Target, SOUL heme-binding protein from Sphingobacteriaceae: MGLLLWSLISTFPGSGPSAKEKEFIMENGIKGIASLLAVERTGTTVNNIHQYAFSFRVQPDSGSAFEMVRKKLIDPIYMPGISVGMRIPAYTIPGNEDQTLILWEKAGIGDAF

Starting antibody Fv, numbered sequentially along each chain: VH: DVQLQESGPSLVKPSQTLSLTCSVTGDSITNQLWSWIRKFPGNRLEYMGYVTSEDNAEYNPSLKSRISITRDTSKNQYYLDLNSVTTEDTATYYCANAILDYWGQGTLVTVSA VL: DIVLTQSPATLSVTPGNSVSLSCRASQSVSKNLHWYQQKSHESPRLLIKFASQSLSGIPSRFSGSGSGTDFTLSINSVETEDFGMYFCQQSGSDTYTFGGGTKLEIK

The predicted pose of the binder on its target:
Amino acid sequence: MGLLLWSLISTFPGSGPSAKEKEFIMENGIKGIASLLAVERTGTTVNNIHQYAFSFRVQPDSGSAFEMVRKKLIDPIYMPGISVGMRIPAYTIPGNEDQTLILWEKAGIGDAF
Amino acid sequence: DVQLQESGPSLVKPSQTLSLTCSVTGDSITNQLWSWIRKFPGNRLEYMGYVTSEDNAEYNPSLKSRISITRDTSKNQYYLDLNSVTTEDTATYYCANAILDYWGQGTLVTVSA
Amino acid sequence: DIVLTQSPATLSVTPGNSVSLSCRASQSVSKNLHWYQQKSHESPRLLIKFASQSLSGIPSRFSGSGSGTDFTLSINSVETEDFGMYFCQQSGSDTYTFGGGTKLEIK
Repeated sequence: MGLLLWSLISTFPGSGPSAKEKEFIMENGIKGIASLLAVERTGTTVNNIHQYAFSFRVQPDSGSAFEMVRKKLIDPIYMPGISVGMRIPAYTIPGNEDQTLILWEKAGIGDAF
Repeated sequence: DVQLQESGPSLVKPSQTLSLTCSVTGDSITNQLWSWIRKFPGNRLEYMGYVTSEDNAEYNPSLKSRISITRDTSKNQYYLDLNSVTTEDTATYYCANAILDYWGQGTLVTVSA
Repeated sequence: DIVLTQSPATLSVTPGNSVSLSCRASQSVSKNLHWYQQKSHESPRLLIKFASQSLSGIPSRFSGSGSGTDFTLSINSVETEDFGMYFCQQSGSDTYTFGGGTKLEIK
């Protein structure tokens, strides 16, 4: 019950996890690496900033690999640093892979707003 | 949009190397990661592997000793080499992107003495 | 490797009727299950990703559900162009695998 409630409350479009959500995932999750398989525009924009869908293959330090997608608004100044095959640190909670935290800042990718 | 086309021989003798080319149009091959899949008689599909970057690929462990997937960014092509083939390698071979949402038309390769 | 078992192997249906195709995984793949259509002499076509996510350009009569080990592809009001093979594929393990397929044919 609490886990389902947590995931429902903490997700909404176009925004990342809260500081509290990040802390929870980093304290309770397993470290891993997200490898970028594909990047595609979604067609959505906010204030002329395009949203992209990032397809990742995530390999936790322990556990099976899995795929996931994250949508993120990307300020154009960060686009040159984004390439398929890049590897980004991540934290994942087994059984709740949709809550995987991608550490964008470790890859030099900042927030759009 | 992205289009993929397989090319190569339709008949290969046992013990030879099966070599196929995938030509990609509509985008640079550096903007995605690219894979090979094959479909055996009887409709069994097998994921063979993908090329990740300049010098790296990830392979299905069942094929790792005989498979090589490479790319040539100047030609916008990537390649499959499968060594030491037997009649059990007879299949339709498909190129696709790594997340398997763009596929080529497939090419039938028969391994026969 | 995770084995994906599709049932039934063949499904005969009159156009206009609705059908459900099953895919069962030998281990949990969470939502990492995708559905493809392959018509005769064509390449596979992605219909549904991550168990239930729709795609631009895919008719809305196709829908997916499930999580863990049990997954369903539903086709509401089958049309004549829908006949062919349907495959599930998982990406929730170290090695991607496909199901054996379900043939959808005219009754």

All structures and mutation effects here come from computational prediction, not from measurement.

The first variant combines heavy p.Leu33Ala and p.Thr52Ile. The leucine rests on target Leu37, Val84 and Gly85, while the threonine only grazes Gly85. Predicted binding is improved, and this becomes the working design. Heavy Ala33 and Asn31 form backbone hydrogen bonds with target Leu37 and Val39, heavy Gln32 bonds to target Glu40, and the isoleucine covers Val84 and Gly85. The smaller alanine may let its loop settle against the target strand.

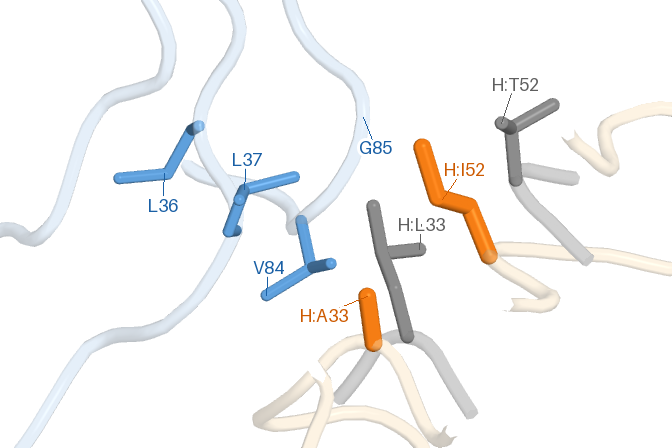
Heavy p.Leu33Ala and p.Thr52Ile near target Leu37, Val84 and Gly85, with old side chains gray, new ones orange and target residues blue. Only one of the repeated predictions is pictured each time, with dashes for its possible hydrogen bonds; only those that persist from model to model count as bonds in the text.

Heavy p.Tyr50Asn comes with light p.Ser93Thr and p.Thr95Asp. The tyrosine touches target Leu37, the serine hydrogen-bonds through its backbone to target Arg57 and Ala65, and the old threonine brushes Arg57. The variant is predicted to bind worse. None of the replacements holds a steady contact, which a new salt bridge from heavy Glu58 to target Arg57 apparently cannot offset.

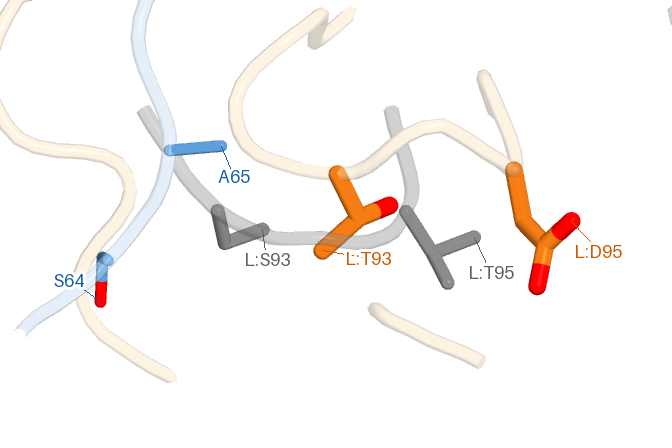
Light p.Ser93Thr and p.Thr95Asp near target Ser64 and Ala65.

Heavy p.Tyr50Arg joins light p.Phe50Trp and p.Gly92Ile. The tyrosine meets target Leu37, the phenylalanine spans target Glu67 to Val69, and the glycine skims target Ser64 to Phe66. The modelled interface deteriorates sharply. The tryptophan keeps the same partners, and the isoleucine backbone bonds to target Arg57. The arginine pairs with target Glu67 but lies near Arg57, so repulsion may contribute, along with lost heavy-chain packing.

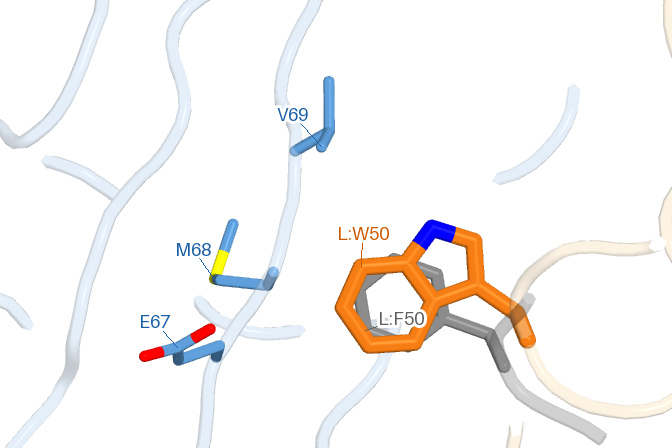
Light p.Phe50Trp against target Glu67, Met68 and Val69.

Heavy p.Ile52Pro and p.Tyr102Phe alter the isoleucine on target Val84 and Gly85 and the tyrosine bonded to target Glu40. Predicted binding is greatly reduced. Proline retains only Gly85, phenylalanine has no stable contact, and heavy Gln32 also loses its Glu40 bond. The missing hydroxyl and thinner packing could both matter.

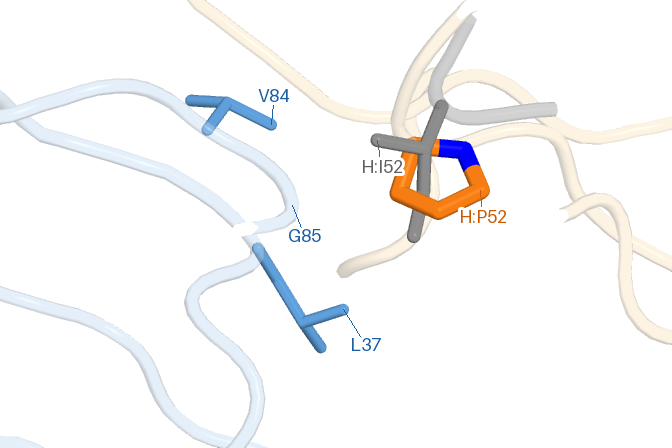
Heavy p.Ile52Pro beside target Leu37, Val84 and Gly85.

Light p.Ser91Gly and p.Asp94Leu replace a serine lying against target Glu67 and an aspartate whose backbone bonds to target Arg57. The pair is predicted to be very harmful. Glycine gains a backbone bond to Glu67, but leucine hardly reaches the target and light Ser93 loses its bond to target Ala65, suggesting a shifted loop.

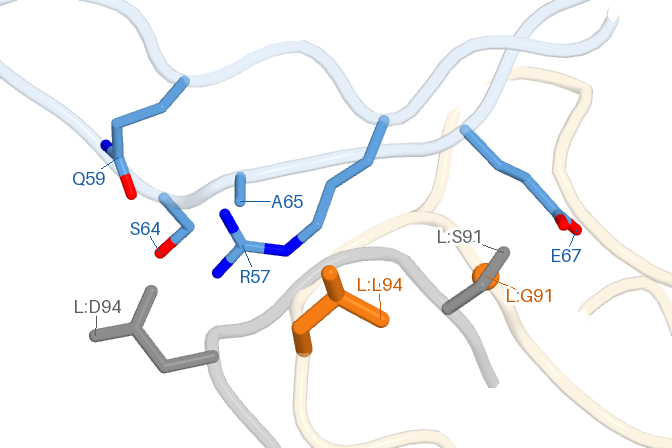
Light p.Ser91Gly and p.Asp94Leu near target Arg57, Ala65 and Glu67.

Light p.Ser30Gly and p.Ser93Tyr change two serines, the first bonded to target Glu97 and the second to target Arg57 and Ala65. Together they are expected to reduce affinity substantially. The tyrosine keeps the Arg57 bond and leans on target Ser64, but the bonds to Glu97 and Ala65 disappear, probably at greater cost.

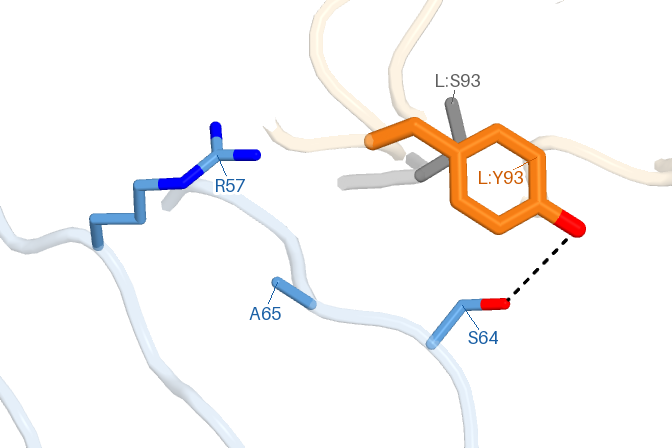
Light p.Ser93Tyr with target Arg57, Ser64 and Ala65.

Heavy p.Thr30Ile, at the fringe of target Val84, accompanies light p.Ser91Trp, where the serine contacts target Glu67. Predicted binding is reduced. The isoleucine stays peripheral, while the tryptophan reaches target Leu37 as well as Glu67. Its bulk may displace the loop, since neighbouring backbone bonds to target Ala65 and Arg57 are lost.

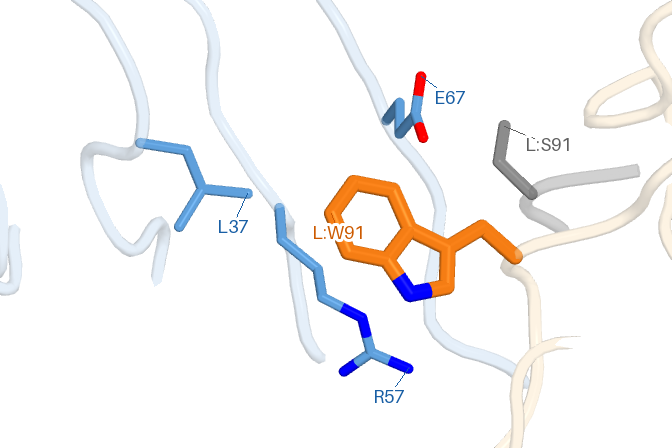
Light p.Ser91Trp among target Leu37, Arg57 and Glu67.

Heavy p.Asp101Ser is combined with light p.Gly92Tyr and p.Ser93Gly. The aspartate sits near the like charge of target Glu40, light Gly92 skims target Ser64 to Phe66, and light Ser93 bonds to target Arg57 and Ala65. The modelled interface improves, and all three mutations enter the working design. Light Tyr92 lies against target Ser64 and Phe66 and bonds to Glu97, while light Gly93 preserves both backbone bonds. Heavy Ser101 makes no steady contact. Added packing and relief of repulsion are both plausible causes.

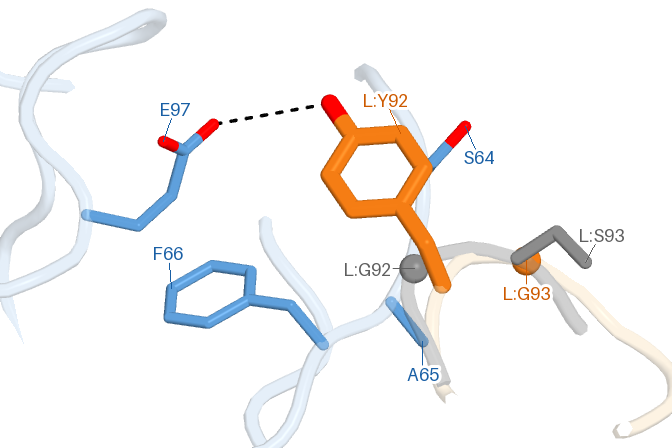
Light p.Gly92Tyr and p.Ser93Gly with target Ser64, Ala65, Phe66 and Glu97.

Next come heavy p.Gln32Ile and light p.Tyr92Thr and p.Tyr96Asn. The glutamine contacts target Ala38 and Glu40, light Tyr92 holds target Ser64, Phe66 and Glu97, and light Tyr96 engages target Arg57 and Glu67. This variant is predicted to bind far worse. Threonine bonds to the backbone of target Ala65, but the other replacements make only glancing contact. Losing two rings and the heavy-chain bonds to target Val39 and Glu40 likely explains it.

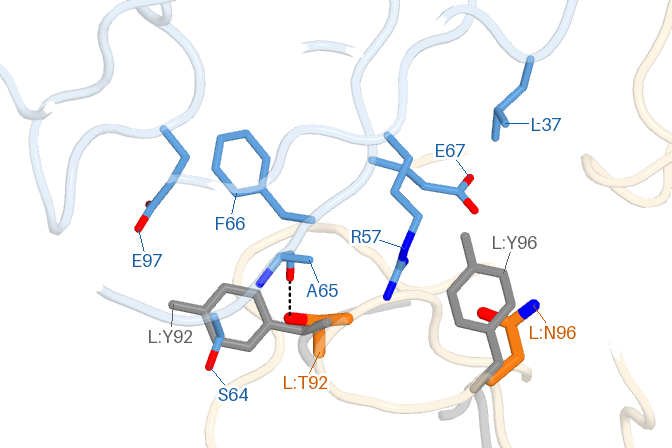
Light p.Tyr92Thr and p.Tyr96Asn near target Arg57, Phe66, Glu67 and Glu97.

Heavy p.Ala33Phe and light p.Tyr96Lys replace the alanine bonded to target Leu37 and the tyrosine on target Arg57 and Glu67. The combination is predicted to be harmful. Lysine forms a salt bridge with Glu67. Phenylalanine covers the same patch as the starting leucine, and the backbone bonds to target Leu37 and Val39 vanish, suggesting that bulk holds the loop away.

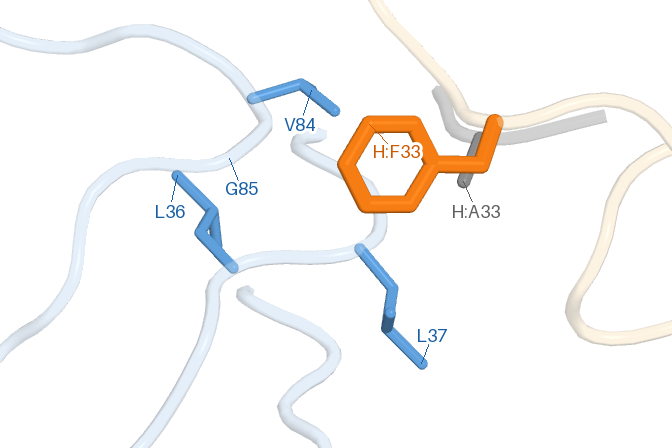
Heavy p.Ala33Phe beside target Leu37, Val84 and Gly85.

Light p.Lys49Thr and p.Ser91Asn change a framework lysine with no stable target contact and the serine against target Glu67. The modelled interface deteriorates. Threonine also stays clear, asparagine adds hydrogen bonds to Glu67, and light Asn32 loses its packing with target Phe66. These contacts do not readily explain the result.

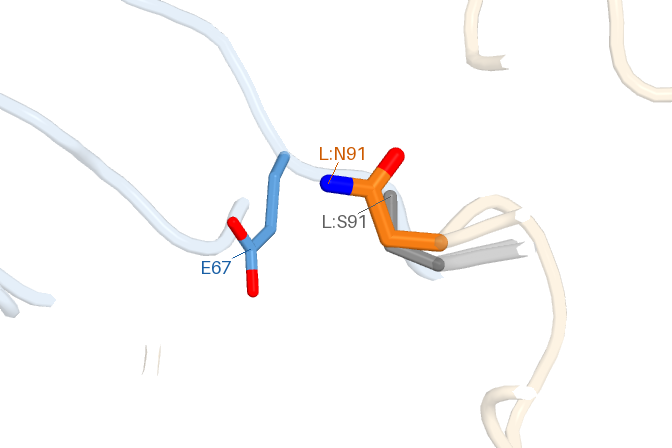
Light p.Ser91Asn beside target Glu67.

Heavy p.Ala33Arg, with light p.Phe50Met and p.Tyr92Pro, changes the alanine on target Leu37 and two rings along the target's Ser64 to Val69 stretch. Predicted binding is severely reduced. No reliable arrangement of the complex emerges, so new contacts are unknown, though crowding and lost aromatic packing are possible causes.

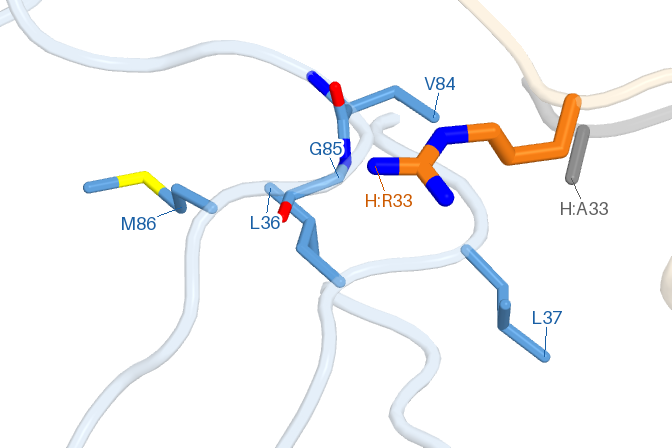
Heavy p.Ala33Arg laid onto the working design's pose, near target Leu37, Val84 and Gly85.

Light p.Ser91Tyr, p.Gly93Asp and p.Asp94Ile fall in one loop, where the serine touches target Glu67, the glycine bonds to target Arg57 and Ala65, and the aspartate brushes Arg57. They are expected to reduce affinity greatly. The antibody cannot be placed with confidence, perhaps because this closely fitted loop cannot accommodate the added bulk.

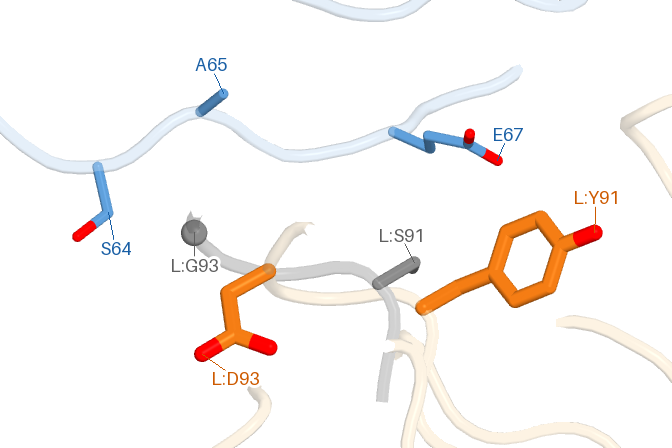
Light p.Ser91Tyr and p.Gly93Asp near target Ser64, Ala65 and Glu67.

Heavy p.Ala33Leu and light p.Tyr92Gly restore two starting residues, replacing the alanine on target Leu37 and the tyrosine on target Ser64, Phe66 and Glu97. The variant is predicted to bind much worse, and its placement is uncertain. At least one of the two replaced residues therefore seems important, though their effects cannot be separated.

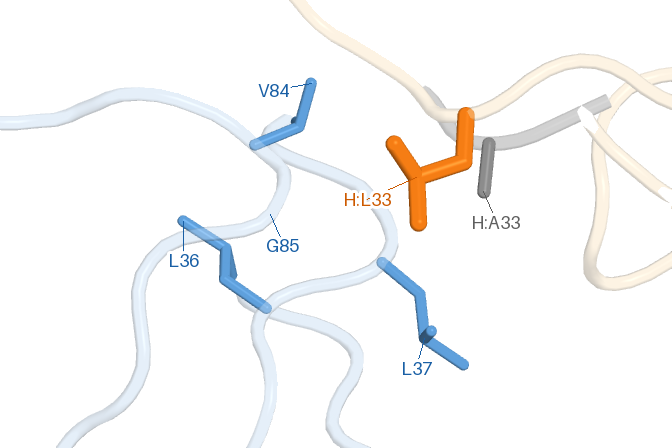
Heavy p.Ala33Leu near target Leu37, Val84 and Gly85.

Heavy p.Asn31Ser joins light p.Ser30Tyr and p.Gly93Val. The old asparagine bonds to target Val39, the serine to Glu97, and the glycine to Arg57 and Ala65. The set is predicted to be highly harmful. Without a dependable model of the complex, crowding by the larger light-chain residues is only a guess.

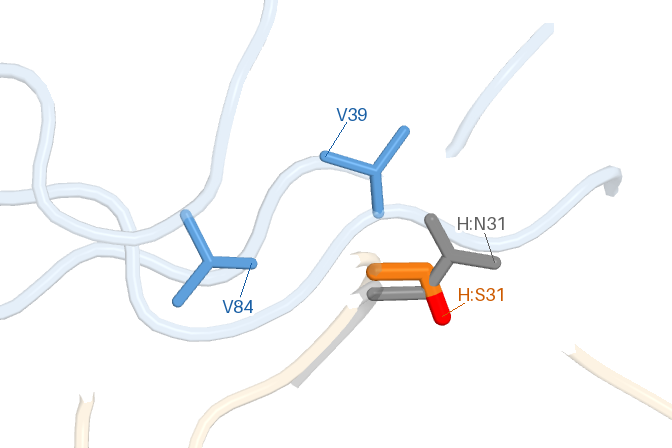
Heavy p.Asn31Ser near target Val39 and Val84.

Light p.Gly93Ala and p.Tyr96Pro alter the glycine bonded to target Arg57 and Ala65 and the tyrosine on target Arg57 and Glu67. The modelled interface deteriorates badly. Alanine keeps only the Arg57 bond and proline makes no lasting contact, so both mutations may loosen the loop's hold.

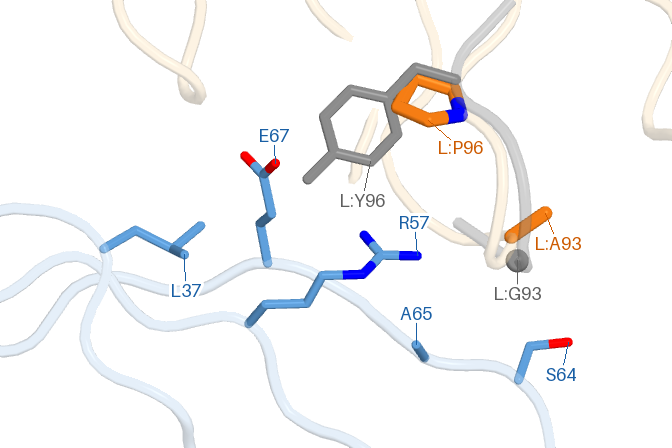
Light p.Gly93Ala and p.Tyr96Pro with target Arg57, Ala65 and Glu67.

Light p.Phe50Asp and p.Tyr96Arg put charges in place of the ring spanning target Glu67 to Val69 and the ring on target Arg57 and Glu67. Predicted binding is reduced. Aspartate finds no steady partner, while arginine pairs with Glu67 but approaches Arg57. Lost packing and repulsion probably outweigh the salt bridge.

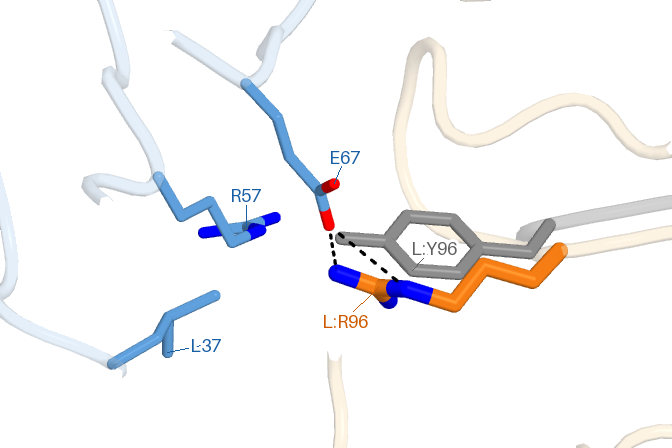
Light p.Tyr96Arg among target Leu37, Arg57 and Glu67.

The best design carries heavy p.Leu33Ala, p.Thr52Ile and p.Asp101Ser with light p.Gly92Tyr and p.Ser93Gly. It has a confidently modelled interface and is predicted to bind far better than the start: VH: DVQLQESGPSLVKPSQTLSLTCSVTGDSITNQAWSWIRKFPGNRLEYMGYVISEDNAEYNPSLKSRISITRDTSKNQYYLDLNSVTTEDTATYYCANAILSYWGQGTLVTVSA VL: DIVLTQSPATLSVTPGNSVSLSCRASQSVSKNLHWYQQKSHESPRLLIKFASQSLSGIPSRFSGSGSGTDFTLSINSVETEDFGMYFCQQSYGDTYTFGGGTKLEIK

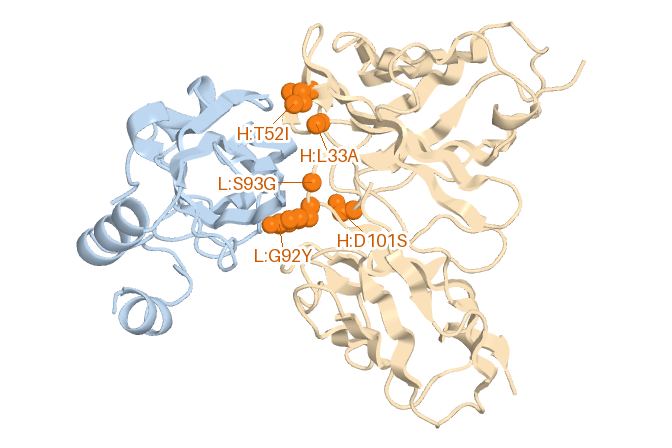
The whole final complex, with the target pale blue, the binder pale orange and side chains that differ from the start as orange spheres.

The predictions favor a binder that hydrogen-bonds to the target's backbone in two places, although every variant carries several mutations, so single-position preferences remain inferences. Along target Leu37 to Glu40, they favor a small heavy Ala33, bonding through its backbone alongside heavy Asn31, with heavy Tyr50, Ile52 and Ile99 supplying hydrophobic cover for Leu37. Target Glu40 is best met by neutral hydrogen-bond donors, heavy Gln32 and Tyr102, with no acid at heavy position 101.

Along target Ser64 to Val69 and nearby Arg57, the predictions favor aromatic light Phe50, Tyr92 and Tyr96, a serine at light position 91, and a light Gly93 whose backbone bonds to target Arg57 and Ala65. Light Asn32 bonds to the backbone of target Glu67, and light Ser30 and Tyr92 offer hydroxyls to target Glu97. They disfavor bulk at heavy position 33 or light positions 91 and 93, and trading interface rings for charges, even where a salt bridge to target Glu67 results.